Antibody Fv design against an Oscillospiraceae helix-turn-helix regulator

The starting design was an antibody Fv modelled against a helix-turn-helix transcriptional regulator from Oscillospiraceae, with both VH and VL touching the target. All structures here were predicted, and every change in binding was a computational model's judgement of them rather than a measurement.

Target, possibly a single domain of the protein: MKSHESFGKLVRAYRKSHHLSQQDMAELCNVSICYYQRIEHGKANLGLDLAIYIAAALDISLDELKQNVHVLPLLFV

Starting Fv: VH: EVQLVESGGGLVQPGGSLRLSCAASGFTLSDYWIHWVRQAPGKGLEWVAYIYLSDGSTYYADSVKGRFTISADTSKNTAYLQMNSLRAEDTAVYYCARNLIYGGININALEYWGQGTLVTVSS VL: DIQMTQSPSSLSASVGDRVTITCRASQSIPRFLAWYQQKPGKAPKLLIYSANTLQSGVPSRFSGSRSGTDFTLTISSLQPEDFATYYCQQSFRRPYTFGQGTKVEIK

Here is the predicted structure of the unmutated complex.
Amino acid sequence: MKSHESFGKLVRAYRKSHHLSQQDMAELCNVSICYYQRIEHGKANLGLDLAIYIAAALDISLDELKQNVHVLPLLFV
Amino acid sequence: EVQLVESGGGLVQPGGSLRLSCAASGFTLSDYWIHWVRQAPGKGLEWVAYIYLSDGSTYYADSVKGRFTISADTSKNTAYLQMNSLRAEDTAVYYCARNLIYGGININALEYWGQGTLVTVSS
Amino acid sequence: DIQMTQSPSSLSASVGDRVTITCRASQSIPRFLAWYQQKPGKAPKLLIYSANTLQSGVPSRFSGSRSGTDFTLTISSLQPEDFATYYCQQSFRRPYTFGQGTKVEIK
Repeated sequence: MKSHESFGKLVRAYRKSHHLSQQDMAELCNVSICYYQRIEHGKANLGLDLAIYIAAALDISLDELKQNVHVLPLLFV
Repeated sequence: EVQLVESGGGLVQPGGSLRLSCAASGFTLSDYWIHWVRQAPGKGLEWVAYIYLSDGSTYYADSVKGRFTISADTSKNTAYLQMNSLRAEDTAVYYCARNLIYGGININALEYWGQGTLVTVSS
Repeated sequence: DIQMTQSPSSLSASVGDRVTITCRASQSIPRFLAWYQQKPGKAPKLLIYSANTLQSGVPSRFSGSRSGTDFTLTISSLQPEDFATYYCQQSFRRPYTFGQGTKVEIK
């Protein structure tokens, strides 16, 4: 799963668990409703700075994103 | 340089109408959230409404909903607050304010404020 | 609506004092809290956003902190220009409510 798709799922889960509308989330992220919808569906070219801002502002952990990354085993050499 | 200048305040009778202007310079109005915040004489700050022209979003405090309307004229880079059915409790200094930008990201805080315009509603 | 309760409503302090103002939200607002300073006859001035981030051009004697729904503005060493009224504001849920204000006066 691409990081944009994983991040979209994180913000959607946050929105659902806090009973927020997509418009509410757009305001919290300070983006247009259309851009928020693209973020939530994993269709946005969301920059790292915006992703970190959203996660920090909402107290969302980004640790789950690591689960979809192939970790190079640097310690096996 | 970013500036916001309110105008259009004055004395009005209860039930009357008034339109406030918020003239913006140094930035393009449609890229930001513009808020109205009011302060009754000797009292604290009260959030009134916002507009975000990029997607047309508006929201109003319950105390003014149905009576106040935000609009904007992008050719004049100016936002407006149309106030109808005015009441004595609407007497206040009205500020317009713009959200903060940091690193190209809009932040939910009011960085720039106008000087305010006084609205007095009395018989 | 989310209610913001500031305490104290007013305080008297001397230059050099450490001043602490608190703001409690009636429900969770993660880091969506700002602090403003207002002097008589002037518009409010943003001091702190996102609970603890200092606005550009604001002196480092100002700081913000968060513990759950309790937020604190601290002035580490009060200066003559810091005598003003201070407001918190939440921006998590509309309407974006302010606290009632804390007036800081010279002793």

Numbering is sequential along each chain. Antibody residues carry a VH or VL label, and unlabelled residues belong to the target.

VH initially lay over the target's Asn30 to Ile33 stretch, with CDR-H3 reaching Asp49, Leu50 and Tyr53. VL packed on Leu20, Leu28, Ala57 and Leu58, and its arginines formed salt bridges with Asp24, Glu27 and Asp59. The two chains met at Glu27, which was hydrogen bonded to VH Tyr50 and VL Tyr96. A script chose the swaps, and each variant was built on and compared with the best design so far, called the working design.

Variant 1. VH W33Y, in CDR-H1, was predicted to bind better. The tryptophan had rested on Asn30 and Val31, whereas the tyrosine packed against Glu27 on the neighbouring helix. Around it, VH Asn108 gained a hydrogen bond to Glu27, VL Phe92 reached Tyr14, and VH Ile105 traded Asp49 and Leu50 for Asn30, on which VH Asn106 stopped packing. The smaller ring may have let the loops settle more closely around Glu27. This variant became the working design.

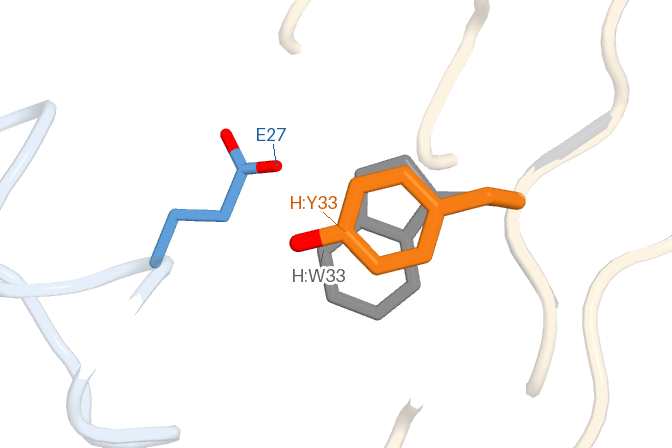
VH W33Y near target Glu27, with the old binder laid onto the new pose, the old side chain in gray, the new one in orange and target residues in blue. In every panel, a dashed line is a polar contact in that particular model; a bond that most other predictions lack is treated as absent in the text.

Variant 2. VL P30N with VL F92Y underperformed badly in silico. VL Pro30 in CDR-L1 had packed on Leu58, and VL Phe92 in CDR-L3 on Tyr14, His18 and Leu28. Both swaps brought polar groups to a largely hydrophobic surface, where burying them could be costly, and the first also gave up proline's rigidity. The variant could not be placed reliably on the target, and neither swap could be blamed individually. Both were dropped.

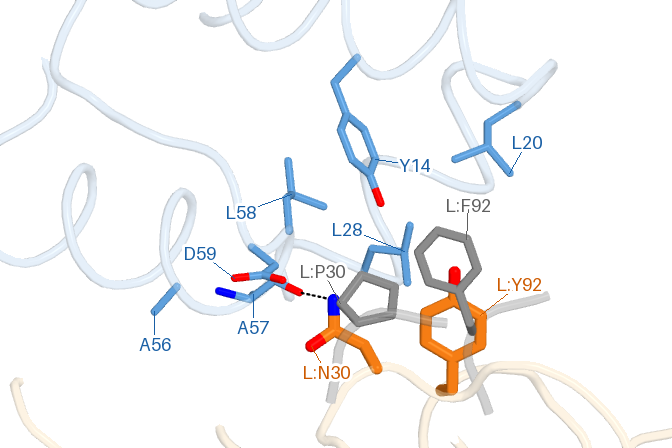
VL F92Y and P30N with target Tyr14, Leu20, Leu28, Ala57, Leu58 and Asp59.

Variant 3. With VL R94Q alone, predicted affinity decreased sharply. This CDR-L3 arginine had formed salt bridges to Asp24 and Glu27, two acids about one helical turn apart. Glutamine can donate hydrogen bonds, but it is shorter and cannot offset their charge. No dependable pose emerged, so the loss of charge pairing was an inference, though a likely one. The arginine stayed.

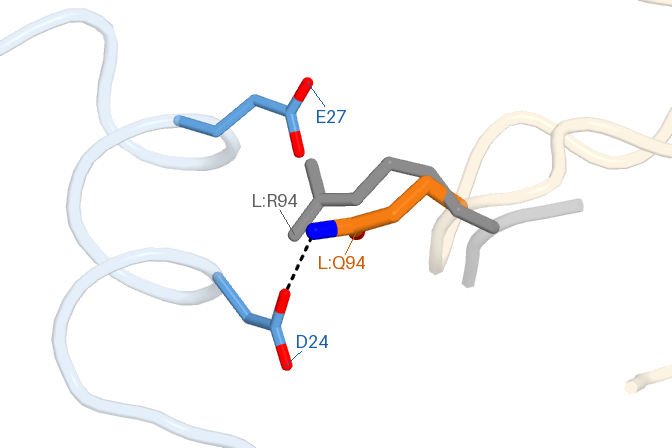
VL R94Q with target Asp24 and Glu27.

Variant 4. The predicted effect of VH Y50L plus VL S91R was strongly negative. VH Tyr50 in CDR-H2 had both packed on Glu27 and hydrogen bonded to it, and leucine has no hydroxyl to keep that bond. VL Ser91 in CDR-L3 had only grazed Leu28, and a long, charged arginine may not have fitted there. The pose was too uncertain to favor either explanation, and the pair was discarded.

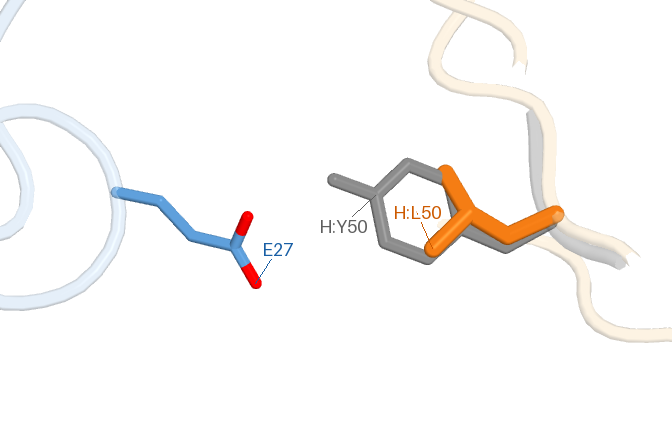
VH Y50L near target Glu27, with the variant laid onto the earlier design's pose.

Variant 5. VH Y50W, VH I105L and VL F32P together were predicted to bind much worse. Tryptophan replaced the tyrosine that bonded to Glu27 with a larger ring lacking the hydroxyl. Leucine altered the branching of VH Ile105, a CDR-H3 residue lying on Asn30 and Tyr53. Proline removed the CDR-L1 aromatic ring that had covered Leu28, Ala57 and Leu58, and would also constrain that loop's backbone. With no trustworthy pose, the three effects could not be separated, and none of the swaps was kept.

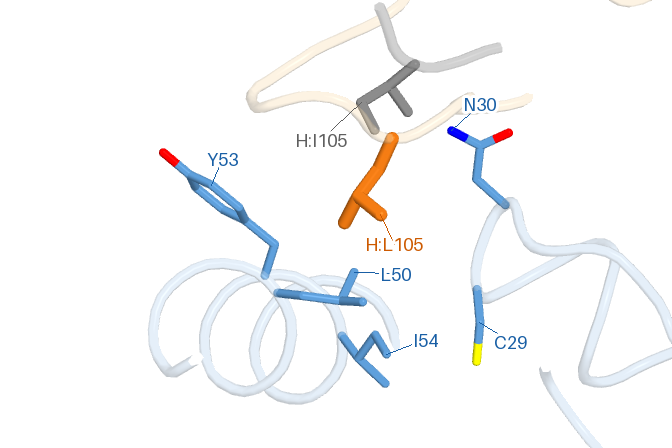
VH I105L with target Cys29, Asn30, Leu50, Tyr53 and Ile54.

Variant 6. The combination of VH I105Q, VH N106Y and VL R94K was predicted to be neutral. VH Gln105 still packed on Tyr53, though no longer on Asn30. VH Tyr106 kept the hydrogen bond to Asn30, which came from the antibody backbone and so needed no particular side chain. VL Lys94 preserved both salt bridges, to Asp24 and Glu27. Set beside variant 3, this suggested that positive charge mattered more at VL 94 than arginine itself. VL Pro30 also gained packing on Asp59 and VL Phe92 on Leu20, but the working design remained that of variant 1.

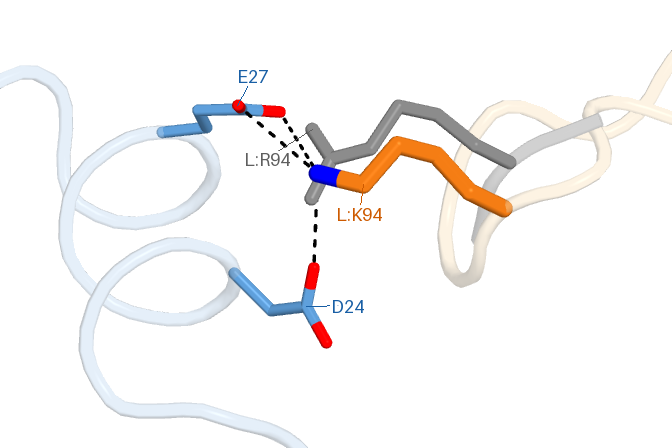
VL R94K with target Asp24 and Glu27.

Variant 7. VH Y102N and VH N106T, both in CDR-H3, jointly outperformed the working design in silico. VH 102 had no lasting contact with the target as either residue, and VH Thr106 made the same backbone hydrogen bond to Asn30 as before. Elsewhere, VH Tyr50 stopped packing on Glu27. These contacts did not explain the gain, although a change in the loop's preferred shape was possible. Both swaps were carried forward.

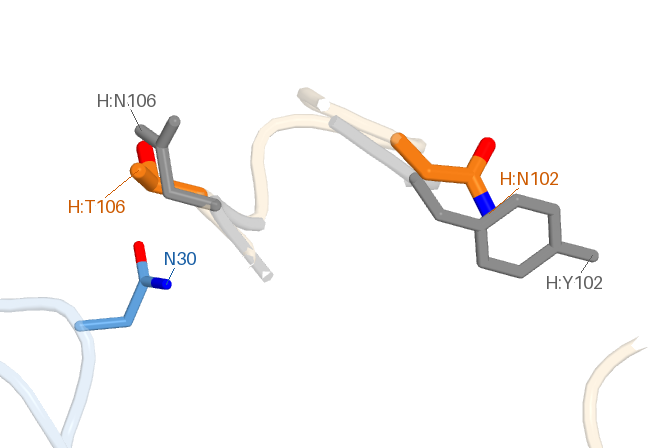
VH N106T and Y102N with target Asn30.

Variant 8. VH I105V, VL F32I and VL Y96Q were predicted to be highly deleterious as a set. Valine shortened the side chain resting on Tyr53. Isoleucine stayed hydrophobic but lacked the broad, flat face that VL Phe32 had laid over Leu28, Ala57 and Leu58. Glutamine, in CDR-L3, may have been too short to keep the hydrogen bond from VL Tyr96 to Glu27. The model found no convincing pose, and the set was rejected. As in variant 5, losing VL Phe32 coincided with a large drop, but other swaps accompanied it both times.

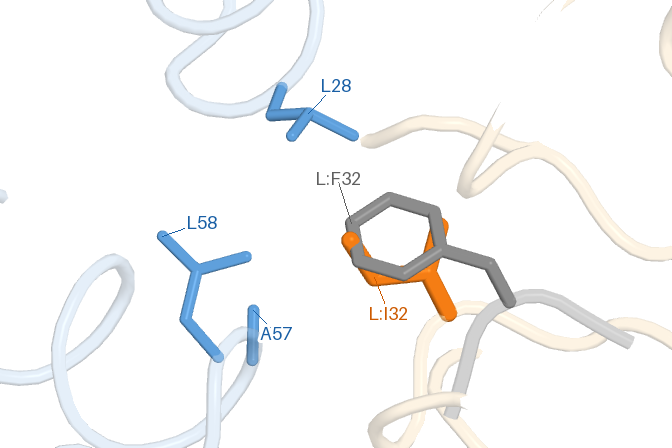
VL F32I with target Leu28, Ala57 and Leu58.

Variant 9. Predicted affinity increased with VH T106P, VH N108R and VL R93N. In CDR-H3, VH Asn108 had offered one hydrogen bond to Glu27, whereas the arginine formed salt bridges with both Asp24 and Glu27 and packed on Asp24 and Leu28. VH Pro106 packed on Glu27 in place of the backbone bond to Asn30. In CDR-L3, VL Asn93 kept the hydrogen bond that the arginine had been making to the backbone of His18.

The pose also shifted. VH Tyr33 gained a hydrogen bond to Glu27 while VH Tyr50 lost its own, VH Tyr52 packed on Gln23, VH Ile105 left Tyr53 for Val31, and VL Phe32 lost Ala57. A second positive charge at the acidic pair was a plausible source of the gain, but no swap was tested alone. All three entered the working design.

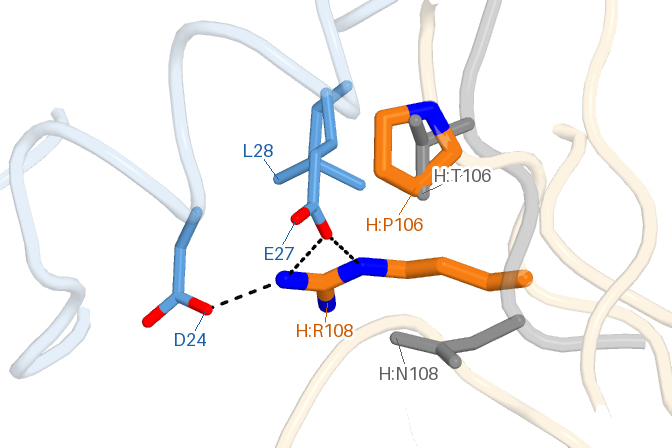
VH N108R and T106P with target Asp24, Glu27 and Leu28, the old binder laid onto the new pose.

Variant 10. Pairing VH Y33L with VL N93E gave a variant predicted to bind far worse. VH Leu33 kept neither the tyrosine's hydrogen bond nor its packing on Glu27. VL Glu93 lost the bond to the His18 backbone, as would be expected if that bond involved a carbonyl, since a charged carboxylate has no hydrogen to donate. It also added negative charge to a loop facing an acidic helix. VH Arg108 stopped packing on Asp24 as well. Either swap could have driven the decline, and both were dropped.

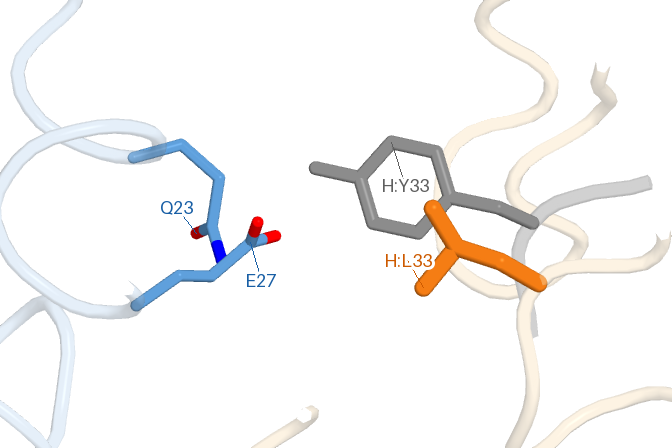
VH Y33L with target Gln23 and Glu27.

Variant 11. VH S54G with VL Y96F left predicted affinity essentially unchanged. VH 54, in CDR-H2, made no sustained target contact before or after. VL Tyr96 had bonded to Glu27 in earlier poses but by now only brushed Asp24, and phenylalanine made no consistent contact. Its hydroxyl had apparently become dispensable in the shifted pose. The working design was not changed.

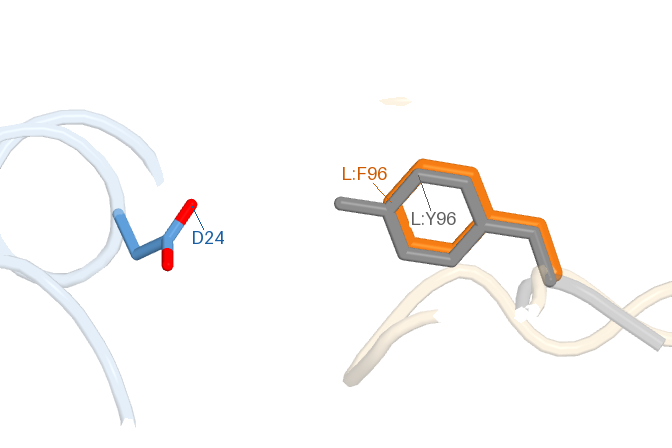
VL Y96F with target Asp24.

Variant 12. VH P106R and VL P30F together fell far behind the working design in silico. VH Pro106 had packed on Glu27, and VL Pro30 on Leu58 and Asp59. Arginine might seem suited to Glu27 and phenylalanine to Leu58, but both are much larger than proline and leave the backbone freer. Crowding or altered loop shapes were possible causes, though no reliable pose was available to check. Both prolines were retained.

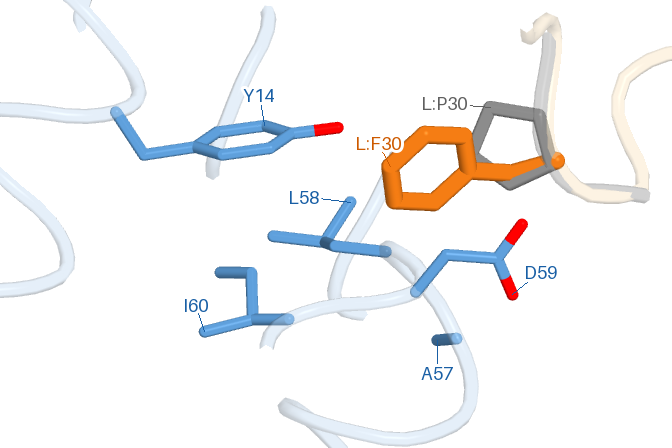
VL P30F with target Tyr14, Ala57, Leu58, Asp59 and Ile60, the variant laid onto the earlier design's pose.

Variant 13. For VH R108K with VL R94P, the predicted effect was severely negative. VH Arg108 had paired with Asp24 and Glu27 while packing on Asp24 and Leu28. Lysine kept the charge but not the broad guanidinium group that can span two acids. Proline removed the salt bridge from VL Arg94 to Asp24 and would restrict CDR-L3. The binding mode was unresolved, and both swaps were discarded. Given variant 3, the lost charge at VL 94 might have been enough, so the merit of lysine at VH 108 remained unknown.

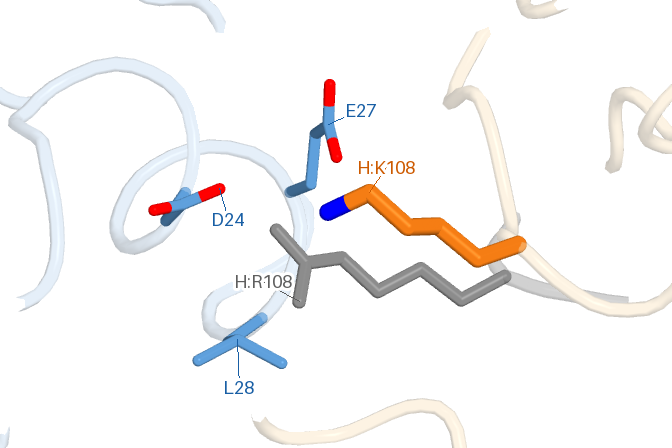
VH R108K with target Asp24, Glu27 and Leu28, the variant laid onto the earlier design's pose.

Variant 14. VH S57D and VL S91M were predicted to be beneficial together. Neither position, in CDR-H2 and CDR-L3 respectively, held a steady target contact before or after. VL Phe32 regained its packing on Ala57, while VH Arg108 stopped packing on Asp24 but kept its salt bridges. Methionine may have supported the neighbouring loops from within the Fv, but the contacts gave no clear explanation. Both swaps joined the working design.

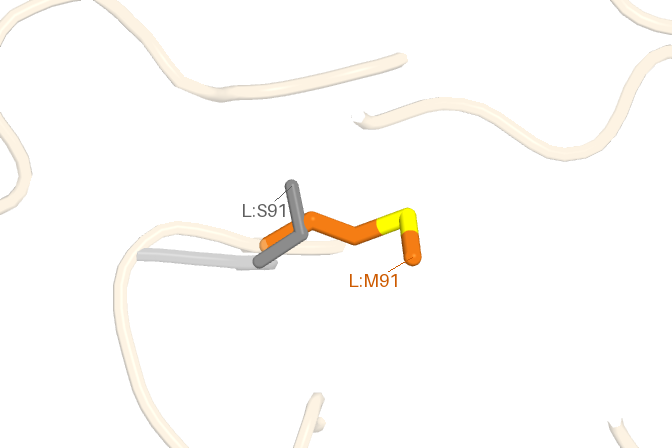
VL S91M, with no target residue close enough to be drawn.

Variant 15. VL F92R on its own was predicted to bind much worse. The phenylalanine had sat against Tyr14, His18, Leu20 and Leu28, a mostly hydrophobic patch well suited to an aromatic ring. Arginine probably lost that fit and brought a charge to a spot with no acid to pair with, although the variant could not be positioned with confidence. VL Phe92 stayed.

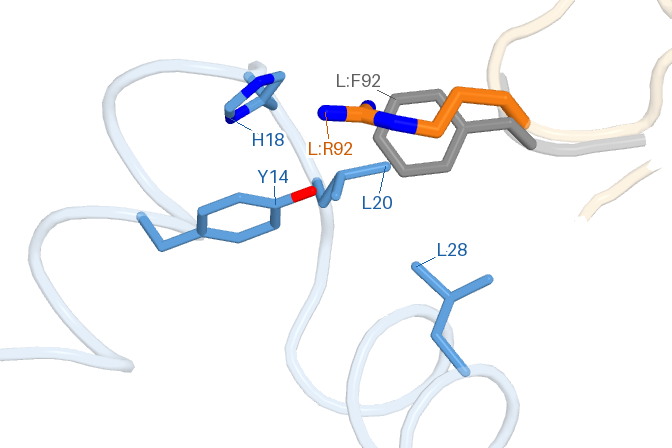
VL F92R with target Tyr14, His18, Leu20 and Leu28, the variant laid onto the earlier design's pose.

The best design overall was variant 14. It differed from the start by VH W33Y, S57D, Y102N, N106P and N108R, and by VL S91M and R93N. It was predicted to bind far better than the starting Fv, and its interface was modelled with confidence.

Final Fv: VH: EVQLVESGGGLVQPGGSLRLSCAASGFTLSDYYIHWVRQAPGKGLEWVAYIYLSDGDTYYADSVKGRFTISADTSKNTAYLQMNSLRAEDTAVYYCARNLINGGIPIRALEYWGQGTLVTVSS VL: DIQMTQSPSSLSASVGDRVTITCRASQSIPRFLAWYQQKPGKAPKLLIYSANTLQSGVPSRFSGSRSGTDFTLTISSLQPEDFATYYCQQMFNRPYTFGQGTKVEIK

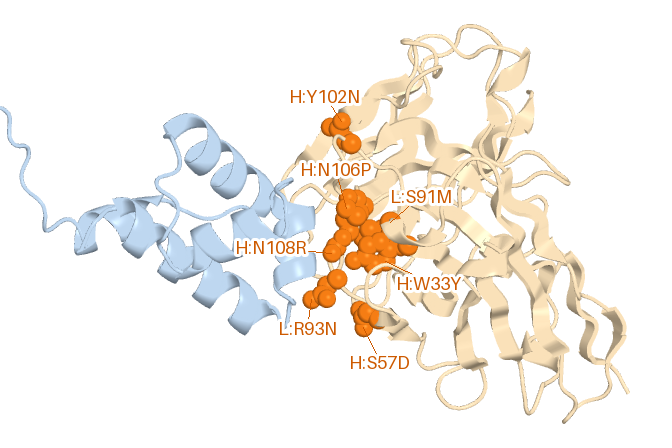
The whole final complex, with the target in pale blue, the Fv in pale orange and the side chains that differ from the start as orange spheres.

The predictions favored, first, positive charge facing the target's Asp24 and Glu27. VH Arg108 paired with both and VL Arg94 with Asp24, while VH Tyr33 hydrogen bonded to Glu27 and packed on it alongside VH Pro106. Lysine appeared acceptable at VL 94 in the earlier pose, but neutral glutamine did not.

They also favored nonpolar rings on the adjoining hydrophobic surface: VL Phe92 on Tyr14, His18, Leu20 and Leu28, VL Phe32 on Leu28 and Ala57, and compact VL Pro30 on Leu58 and Asp59. Around the edge, VL Asn93 bonded to the His18 backbone, VL Arg31 to Tyr53 and framework VL Arg66 to Asp59, while VH Tyr52 packed on Gln23 and VH Ile105 on Asn30 and Val31.

The clearest things to avoid, each predicted from a single swap, were removing the charge at VL 94 and putting arginine at VL 92. Replacing VL Pro30, VL Phe32 or VH Tyr50, or introducing leucine at VH 33 or glutamate at VL 93, was disfavored too, but only in combinations, so those cautions were less certain.